A minibinder against a HAD family phosphatase, mutation by mutation

A tyrosine on a target helix, with acidic side chains and a valine nearby, is the most distinctive residue of this binding site. The target is a HAD family phosphatase from unclassified Chloroflexota, and the binder is a three-helix protein of 73 residues. All structures and binding changes described here are computed, not measured in the lab.

Target sequence: MTISAIIFDLGGVLLRTADFAPREKLAIRLGMSRGELEQIIFAGESGDKVQRGEITSQQHWSNLATQFHYSDVKIYQLVEEFFATDEIDTNLLGFIRHLHKTYKTGLLSNAFDDLRQIITERWHFGDAFDNMVISAEVGLVKPDPHIYHLAVEQLGVKAEQAVFVDDMQHNIDGAKRVGMLGIHFRNPQQMRRELEQLLNGHNG

Starting binder sequence: MNFAKLSREEAIRYFYLYMKRWKELSKYGPNAPKEEKYAARRAIRELYHEILAKGVTVDELSEAVKKLKEADK

Co-folded model of the target and the binder:
């Protein structure tokens, strides 16, 4: 089967936290580990709902403000601090733009309702992708098989023609279960090497 | 609008008004007007950073917003 599409996760792949110190300091102020804080923000009852688009990001932050006994301003400070050192890997973005000349490129992200605006208005990289699937917009989250089917359908390819790149093994496992190839992202150099091997092996 | 030209007091008042607007728009959940909601969210972010750049601490901002909320009651 010829590979014709490459689909990328955002968080932990194209968007990475450059310095965890702000998150660690924030977690200490809240009396928890960084991992516990990240779990509260991205998972649990409120985090799961916001990633499915059942509540807005504003409602999610209000839920957390209640949980932490924070004012509206204080929860907003938390949001700004938590995400302060998240950076787009511009070298990897350049590579994706190069792939885009030859392959269909997609983004598939478990994320909140405001992500598309942020990509369009702050980061300006939406044109690197033929399609973007954002969990809050579609009501599905990785590793649900339906979100992978949606992603390949919107790119107009079969699952077996698509490579999925994600830093979470369980999301890669989900992609493979629907027939996609997978690369478990650990760093850009490793990912590019493995992708090149797949492209040469399947397109040859 | 260029928020950098606002006074501290004006920036704080706009910050409060956009936070209020963002909360109001979000009450609609999935039916929220996306463009208006995102415009309010963007304004809040810009104003927050501008307010801090003007030397206002987060504690001072929190107290000022509390007073504005009380005045609205």
């Amino acid at each position: 089967m010829t590979i014709s599409a490459i689909i990328f996760d955002l968080g932990g792949v194209l968007l990475r936290t450059a310095d965890f110190a702000p998150r660690e300091k924030l977690a200490i102020r809240l009396g928890m580990s960084r991992g516990e804080l990240e779990q509260i923000i991205f998972a649990g009852e409120s985090g799961d709902k916001v990633q499915r688009g059942e509540i807005t990001s504003q409602q999610h932050w209000s839920n957390l403000a209640t949980q932490f006994h924070y004012s509206d301003v204080k929860i907003y400070q938390l949001v700004e601090e938590f995400f302060a050192t998240d950076e787009i890997d511009t070298n990897l973005l350049g590579f994706i733009r190069h792939l885009h000349k030859t392959y269909k490129t997609g983004l598939l992200s478990n994320a909140f309702d405001d992500l598309r605006q942020i990509i369009t208005e702050r980061w300006h990289f939406g044109d690197a992708f033929d399609n973007m699937v954002i969990s809050a917009e579609v009501g599905l989250v990785k590793p649900d098989p339906h979100i992978y089917h949606l992603a390949v359908e919107q790119l107009g390819v079969k699952a077996e023609q698509a490579v999925f790149v994600d830093d979470m093994q369980h999301n890669i496992d989900g992609a493979k279960r629907v027939g996609m190839l997978g690369i478990h992202f650990r760093n850009p150099q490793q990912m590019r090497r493995e992708l090149e091997q797949l492209l040469n092996g399947h397109n040859g | 609008m260029n928020f950098a030209k606002l006074s501290r007091e004006e920036a704080i008042r706009y910050f409060y008004l956009y936070m209020k607007r963002w909360k109001e728009l979000s009450k609609y959940g999935p039916n929220a007007p996306k463009e208006e909601k995102y415009a309010a969210r963007r304004a809040i972010r810009e104003l927050y950073h501008e307010i801090l750049a003007k030397g206002v601490t987060v504690d001072e901002l929190s107290e000022a917003v509390k007073k504005l909320k009380e005045a609205d009651k």

Each mutant is made from the best binder so far, called the template, and is compared with it. Mutations are always in the binder.

The first mutant is L61M, in helix 3, where the leucine rests against target Val73. The change is predicted to weaken binding. Methionine keeps that contact, but binder Arg41 leaves target Tyr76 and Glu80 for Asp114 and comes near the positive target Arg122. The cost may lie in this distant rearrangement.

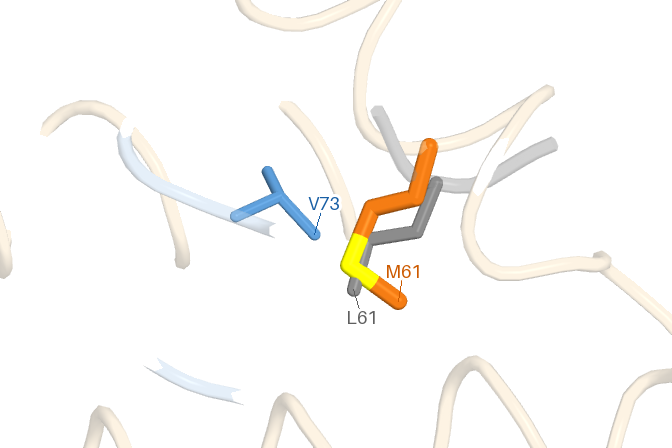
L61M beside target Val73, with the old side chain in gray, the new one in orange and the target in blue. Each close-up shows one of several predicted models, with close polar atoms joined by dashes; the description keeps to bonds found in a majority of the models.

K27T replaces a helix 1 lysine that only grazes target Gln59. Predicted affinity decreases sharply. Threonine finds no lasting partner, binder Arg41 loses its salt bridge to target Glu80, and binder Arg45 stops packing against target Arg122. The faint original contact does not explain so large an effect.

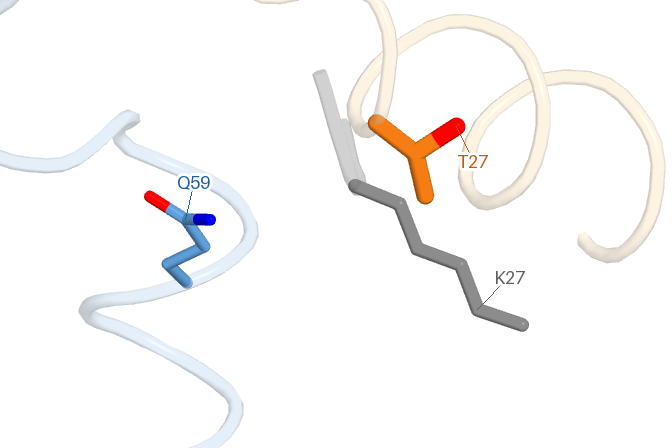
K27T shown with target Gln59.

Y48A removes a helix 2 ring that lies across target Tyr76, Gln77 and Glu80. This is predicted to be severely damaging, and the binder can no longer be placed reliably on the target. A methyl group probably leaves bare much of the surface that the ring covers.

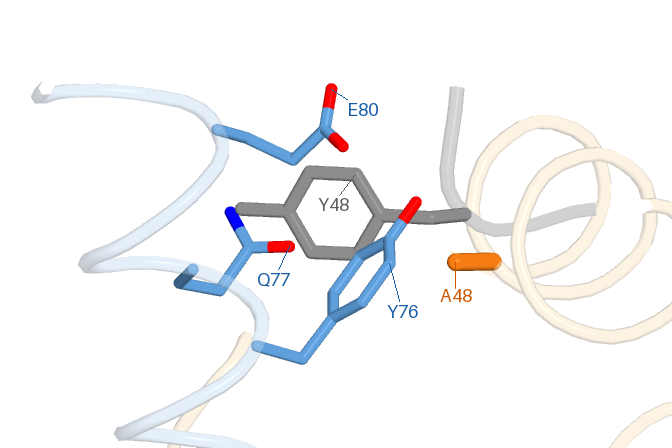
Y48A with target Tyr76, Gln77 and Glu80.

In H49R/S62F, the original histidine hydrogen-bonds to target Glu80, while the serine bonds to target Ser71 and touches Val73. The pair is expected to hurt badly. No dependable binding arrangement emerges. Phenylalanine may be too bulky for the serine's place, but either mutation could be responsible.

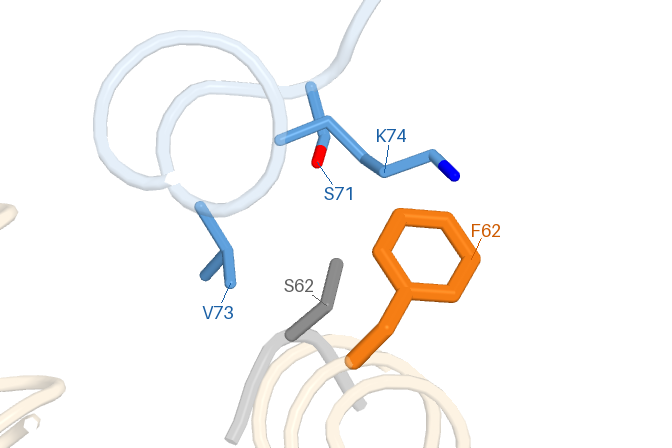
S62F near target Ser71, Val73 and Lys74.

Y48N puts a small amide in place of the ring covering target Tyr76, Gln77 and Glu80. The mutant is far inferior by the score. Asparagine touches Tyr76 and hydrogen-bonds to Gln77 but misses Glu80, and some helix 1 contacts also lapse. A hydrogen bond seems a poor exchange for broad aromatic packing.

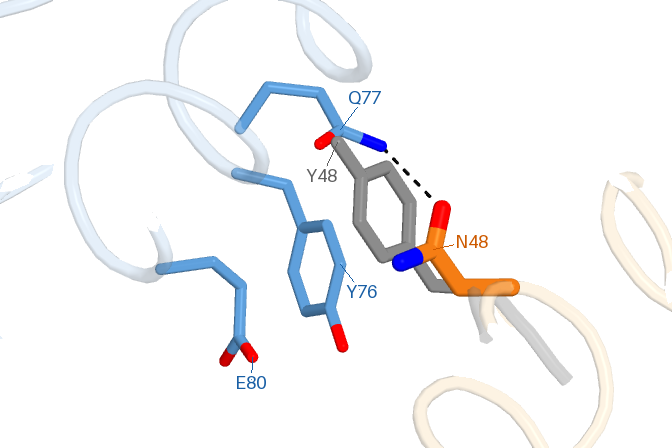
Y48N facing target Tyr76, Gln77 and Glu80.

Y38L alters a helix 2 tyrosine that lies against target Asp113, Asp114 and Gln117 and hydrogen-bonds to the Asp113 backbone. Binding is predicted to weaken greatly. Leucine sits against target Gln117 and Glu121 instead, and binder Arg41 moves from target Tyr76 to Asp114. A purely hydrophobic side chain may be ill suited to this polar patch.

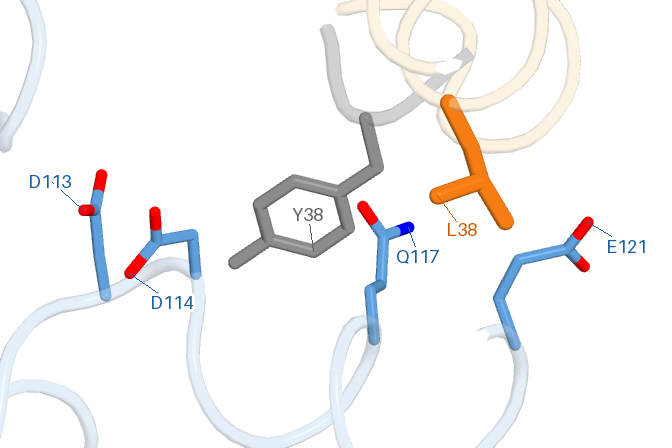
Y38L among target Asp113, Asp114, Gln117 and Glu121.

S26A takes the hydroxyl from a helix 1 serine that touches target Thr56 and Gln58 and has a backbone hydrogen bond with Gln59. Predicted affinity decreases. Alanine retains only Gln58, and binder Arg41 parts from target Tyr76. The serine may help seat helix 1 along this polar edge.

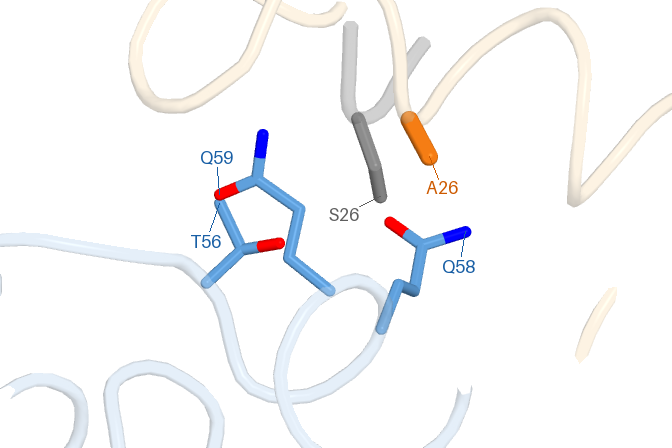
S26A with target Thr56, Gln58 and Gln59.

S26H/R45Y changes the same serine together with a helix 2 arginine, which forms a salt bridge with target Glu80, has a backbone hydrogen bond with Tyr76 and lies against Arg122. The combination is predicted to be damaging. Histidine keeps the serine's partners and adds a hydrogen bond to target Thr56, while tyrosine packs against Glu80 and Arg122. The lost salt bridge is a plausible cause, though the two mutations cannot be separated here.

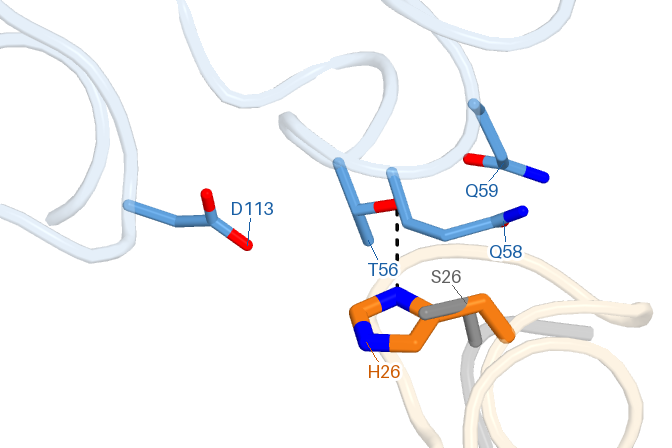
S26H beside target Thr56, Gln58, Gln59 and Asp113.

K34N/Y48M replaces a helix 2 lysine that brushes target Glu137 and the tyrosine spanning target Tyr76, Gln77 and Glu80. A large decrease in predicted affinity follows. Asparagine gains a backbone hydrogen bond with target Gln117, and methionine reaches Tyr76 and Gln77 but not Glu80. A flexible chain may be no substitute for a flat ring, although K34N could contribute.

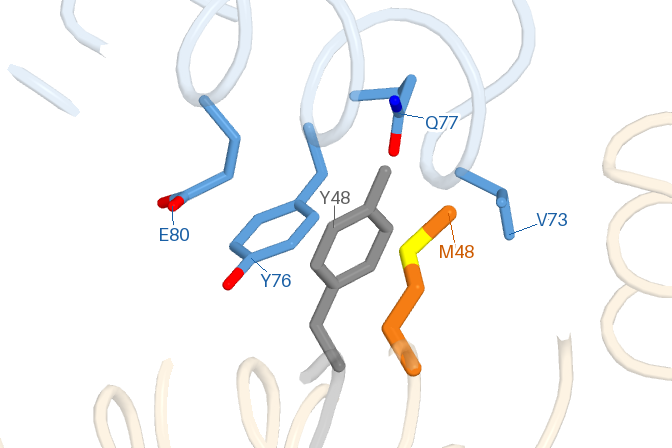
Y48M with target Val73, Tyr76, Gln77 and Glu80.

Y38N/S62D changes the tyrosine on target Asp113, Asp114 and Gln117 and the helix 3 serine on target Ser71 and Val73. The pair is predicted to be advantageous and becomes the template. Asparagine keeps only the Gln117 contacts. Aspartate preserves the serine's contacts and adds packing against target Lys74, whose positive charge probably suits it. Neither mutation is tested alone, so the gain belongs to the pair.

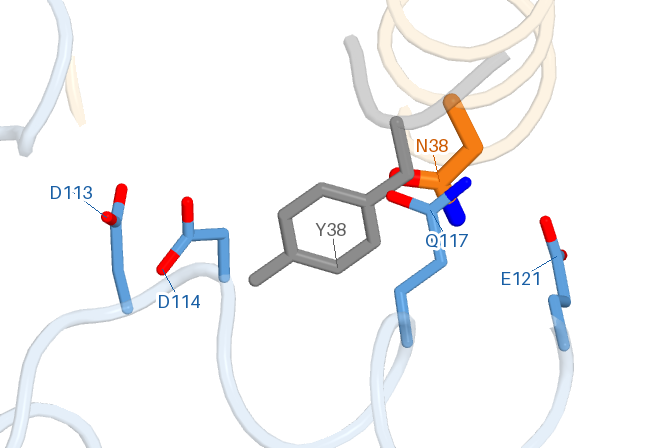
Y38N among target Asp113, Asp114, Gln117 and Glu121.

Y48R exchanges the ring, which in this template rests on target Tyr76 and Glu80, for a long positive side chain. It is expected to hurt considerably. Arginine hydrogen-bonds to target Gln77 and touches Glu80, but the Tyr76 contact goes, as does the bond from binder His49 to Glu80. Charge apparently cannot make up for the ring's shape, even beside an acid.

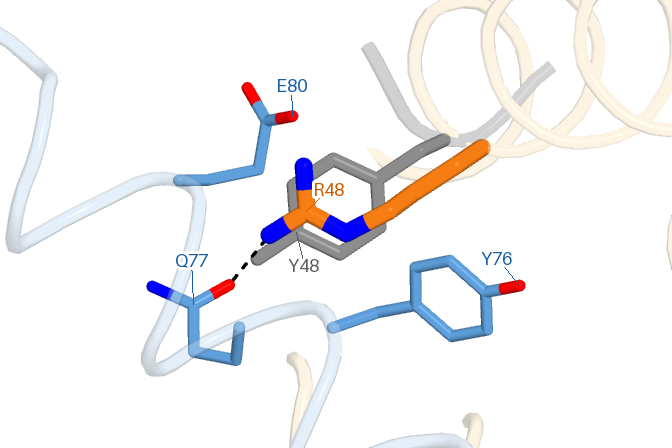
Y48R facing target Tyr76, Gln77 and Glu80.

S26Y/Y48T enlarges the serine now touching target Gln58 and shrinks the tyrosine on target Tyr76 and Glu80. By the score, this mutant is far inferior. Its position on the target is too uncertain for contacts to be read. Losing the ring at binder position 48 would fit the earlier results, but the added bulk at 26 may also matter.

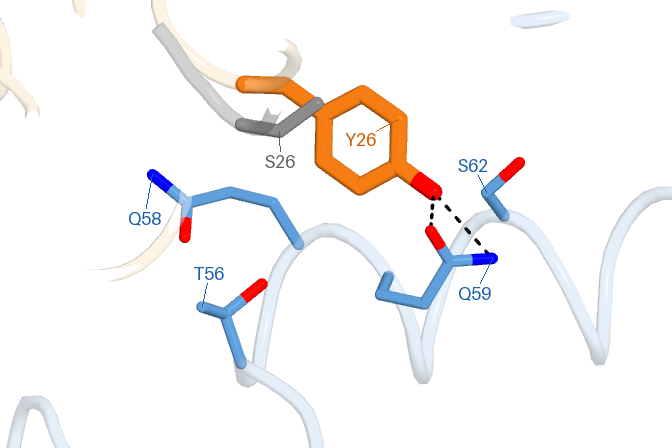
S26Y near target Thr56, Gln58, Gln59 and Ser62.

G29K/V58A changes a loop glycine that skims target Thr56 and a helix 3 valine that leans on target Gln77. Together they are predicted to weaken binding. Lysine makes no persistent contact, and alanine has a backbone hydrogen bond with Gln77 in place of packing. The salt bridge from binder Asp59 to target Lys74 also disappears. Looser helix 3 contacts or the loss of glycine's flexibility could account for the result.

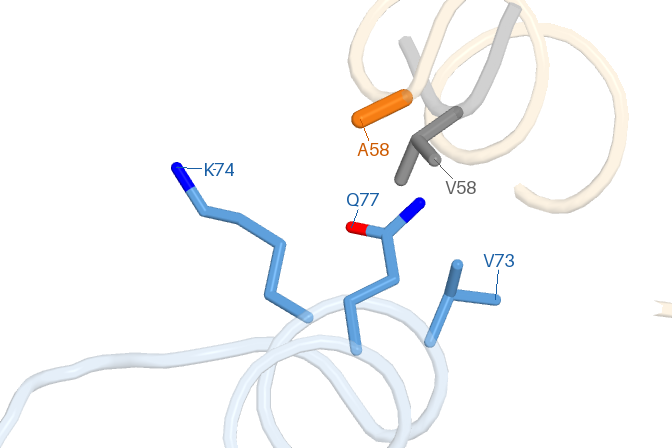
V58A with target Val73, Lys74 and Gln77.

R45V replaces the arginine that pairs with target Glu80 and lies against target Arg122. Predicted affinity decreases steeply. Valine makes only glancing contact with target Tyr76. Arginine's reach and salt bridge appear to outweigh any repulsion from Arg122, a reading that also fits S26H/R45Y.

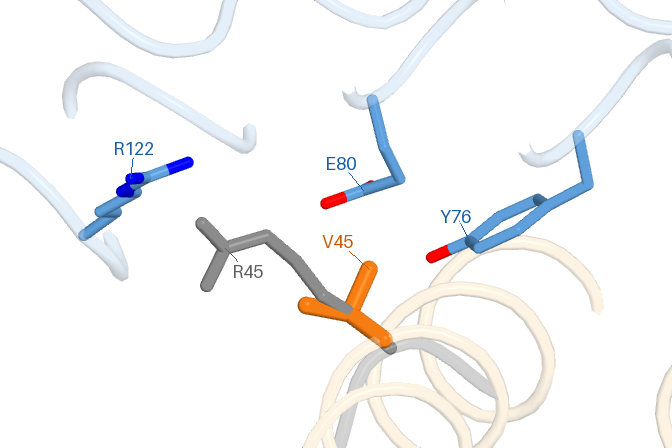
R45V beside target Tyr76, Glu80 and Arg122.

L61M is now made on the template carrying Y38N/S62D, where the leucine still meets target Val73. Here it is predicted to strengthen binding, and it is carried forward. Methionine stays on Val73, while binder Lys23 regains target Gln58 and binder Ser26 packs against and hydrogen-bonds to target Thr56. The local contact does not explain the reversal. The same mutation may shift the whole binder differently depending on the surrounding sequence.

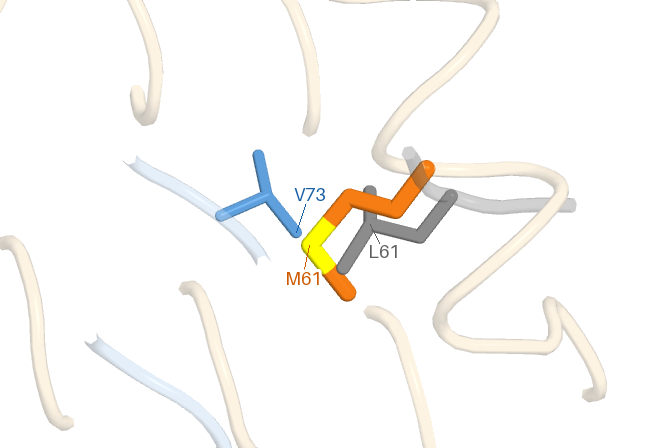
L61M next to target Val73.

F15W/P33Y alters a helix 1 phenylalanine that scarcely reaches target Val73 and a loop proline with no regular target contact. The mutant is superior by the score and becomes the template. Tryptophan spreads over target Asp72, Val73 and Tyr76, whereas the new tyrosine has no stable partner on the target. The larger ring is the likelier source of the gain, but an effect of replacing the loop proline cannot be excluded.

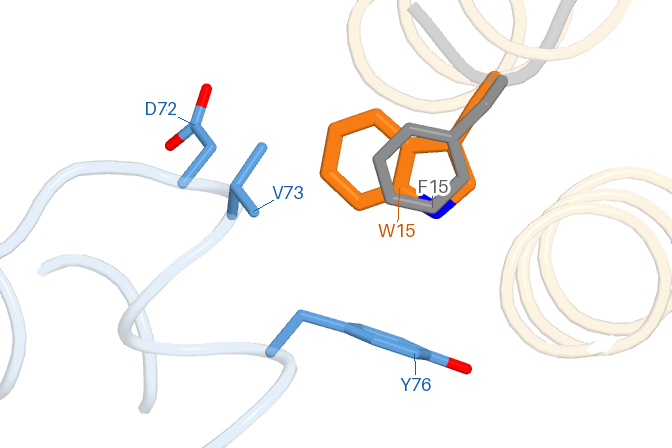
F15W with target Asp72, Val73 and Tyr76.

R42D/I44V, in helix 2, reverses the charge of an arginine paired with target Glu121 and trims an isoleucine resting on target Tyr76. The changes are predicted to be tolerated, with no clear difference, and the template stays as it is. Aspartate sits near the like-charged Glu121 but forms a salt bridge with target Arg122 and a hydrogen bond with Gln117. Valine still touches Tyr76. With both charges on offer, this patch can probably accommodate either sign.

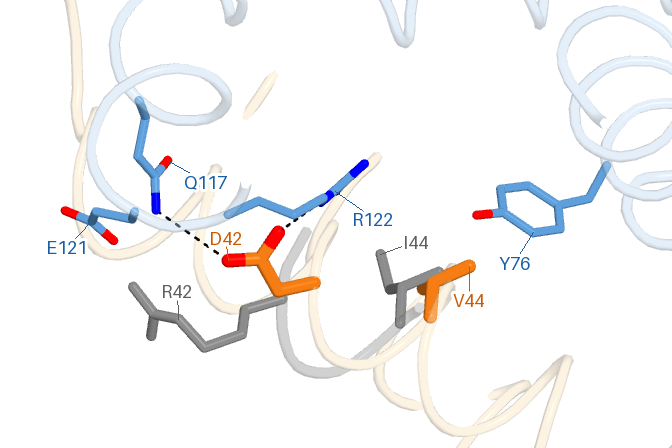
R42D/I44V among target Tyr76, Gln117, Glu121 and Arg122.

The best design overall carries F15W/P33Y/Y38N/L61M/S62D. It is far superior to the starting binder by the score, and its interface is predicted with confidence.

Final binder sequence: MNFAKLSREEAIRYWYLYMKRWKELSKYGPNAYKEEKNAARRAIRELYHEILAKGVTVDEMDEAVKKLKEADK

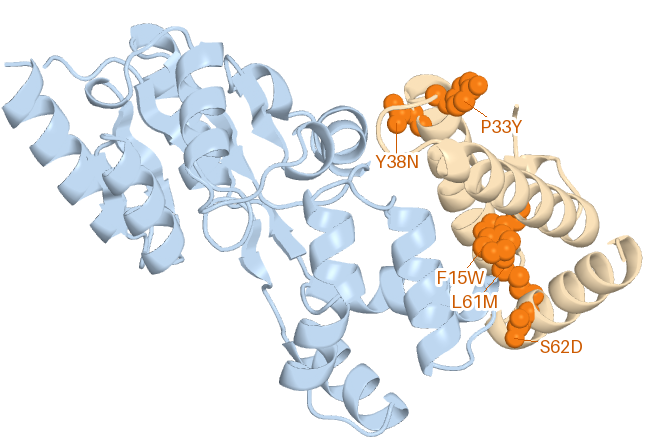
The whole final complex, with the target in pale blue, the binder in pale orange and the side chains that differ from the start as orange spheres.

The predictions favor a binder that covers the target helix from Asp72 to Glu80. The clearest needs are in binder helix 2: a tyrosine at 48 lying across target Tyr76, Gln77 and Glu80, and an arginine at 45 pairing with Glu80, which binder His49 also engages. Around target Val73, the favored design has tryptophan at 15, methionine at 61 and aspartate at 62, near target Ser71 and Lys74. The tryptophan and aspartate are supported only as members of pairs, and the methionine is expected to help only with Y38N/S62D present.

At the polar edges, the predictions favor serine at binder position 26 against target Thr56 and Gln58, and accept asparagine at 38 against target Gln117 when S62D accompanies it. Binder Lys27 is worth keeping, although its contacts do not show why, while positions 42 and 44 allow some latitude. The changes to avoid are removing the ring at 48, putting a short hydrophobic residue at 45, and trading the polar side chains at 26 and 38 for alanine and leucine, respectively.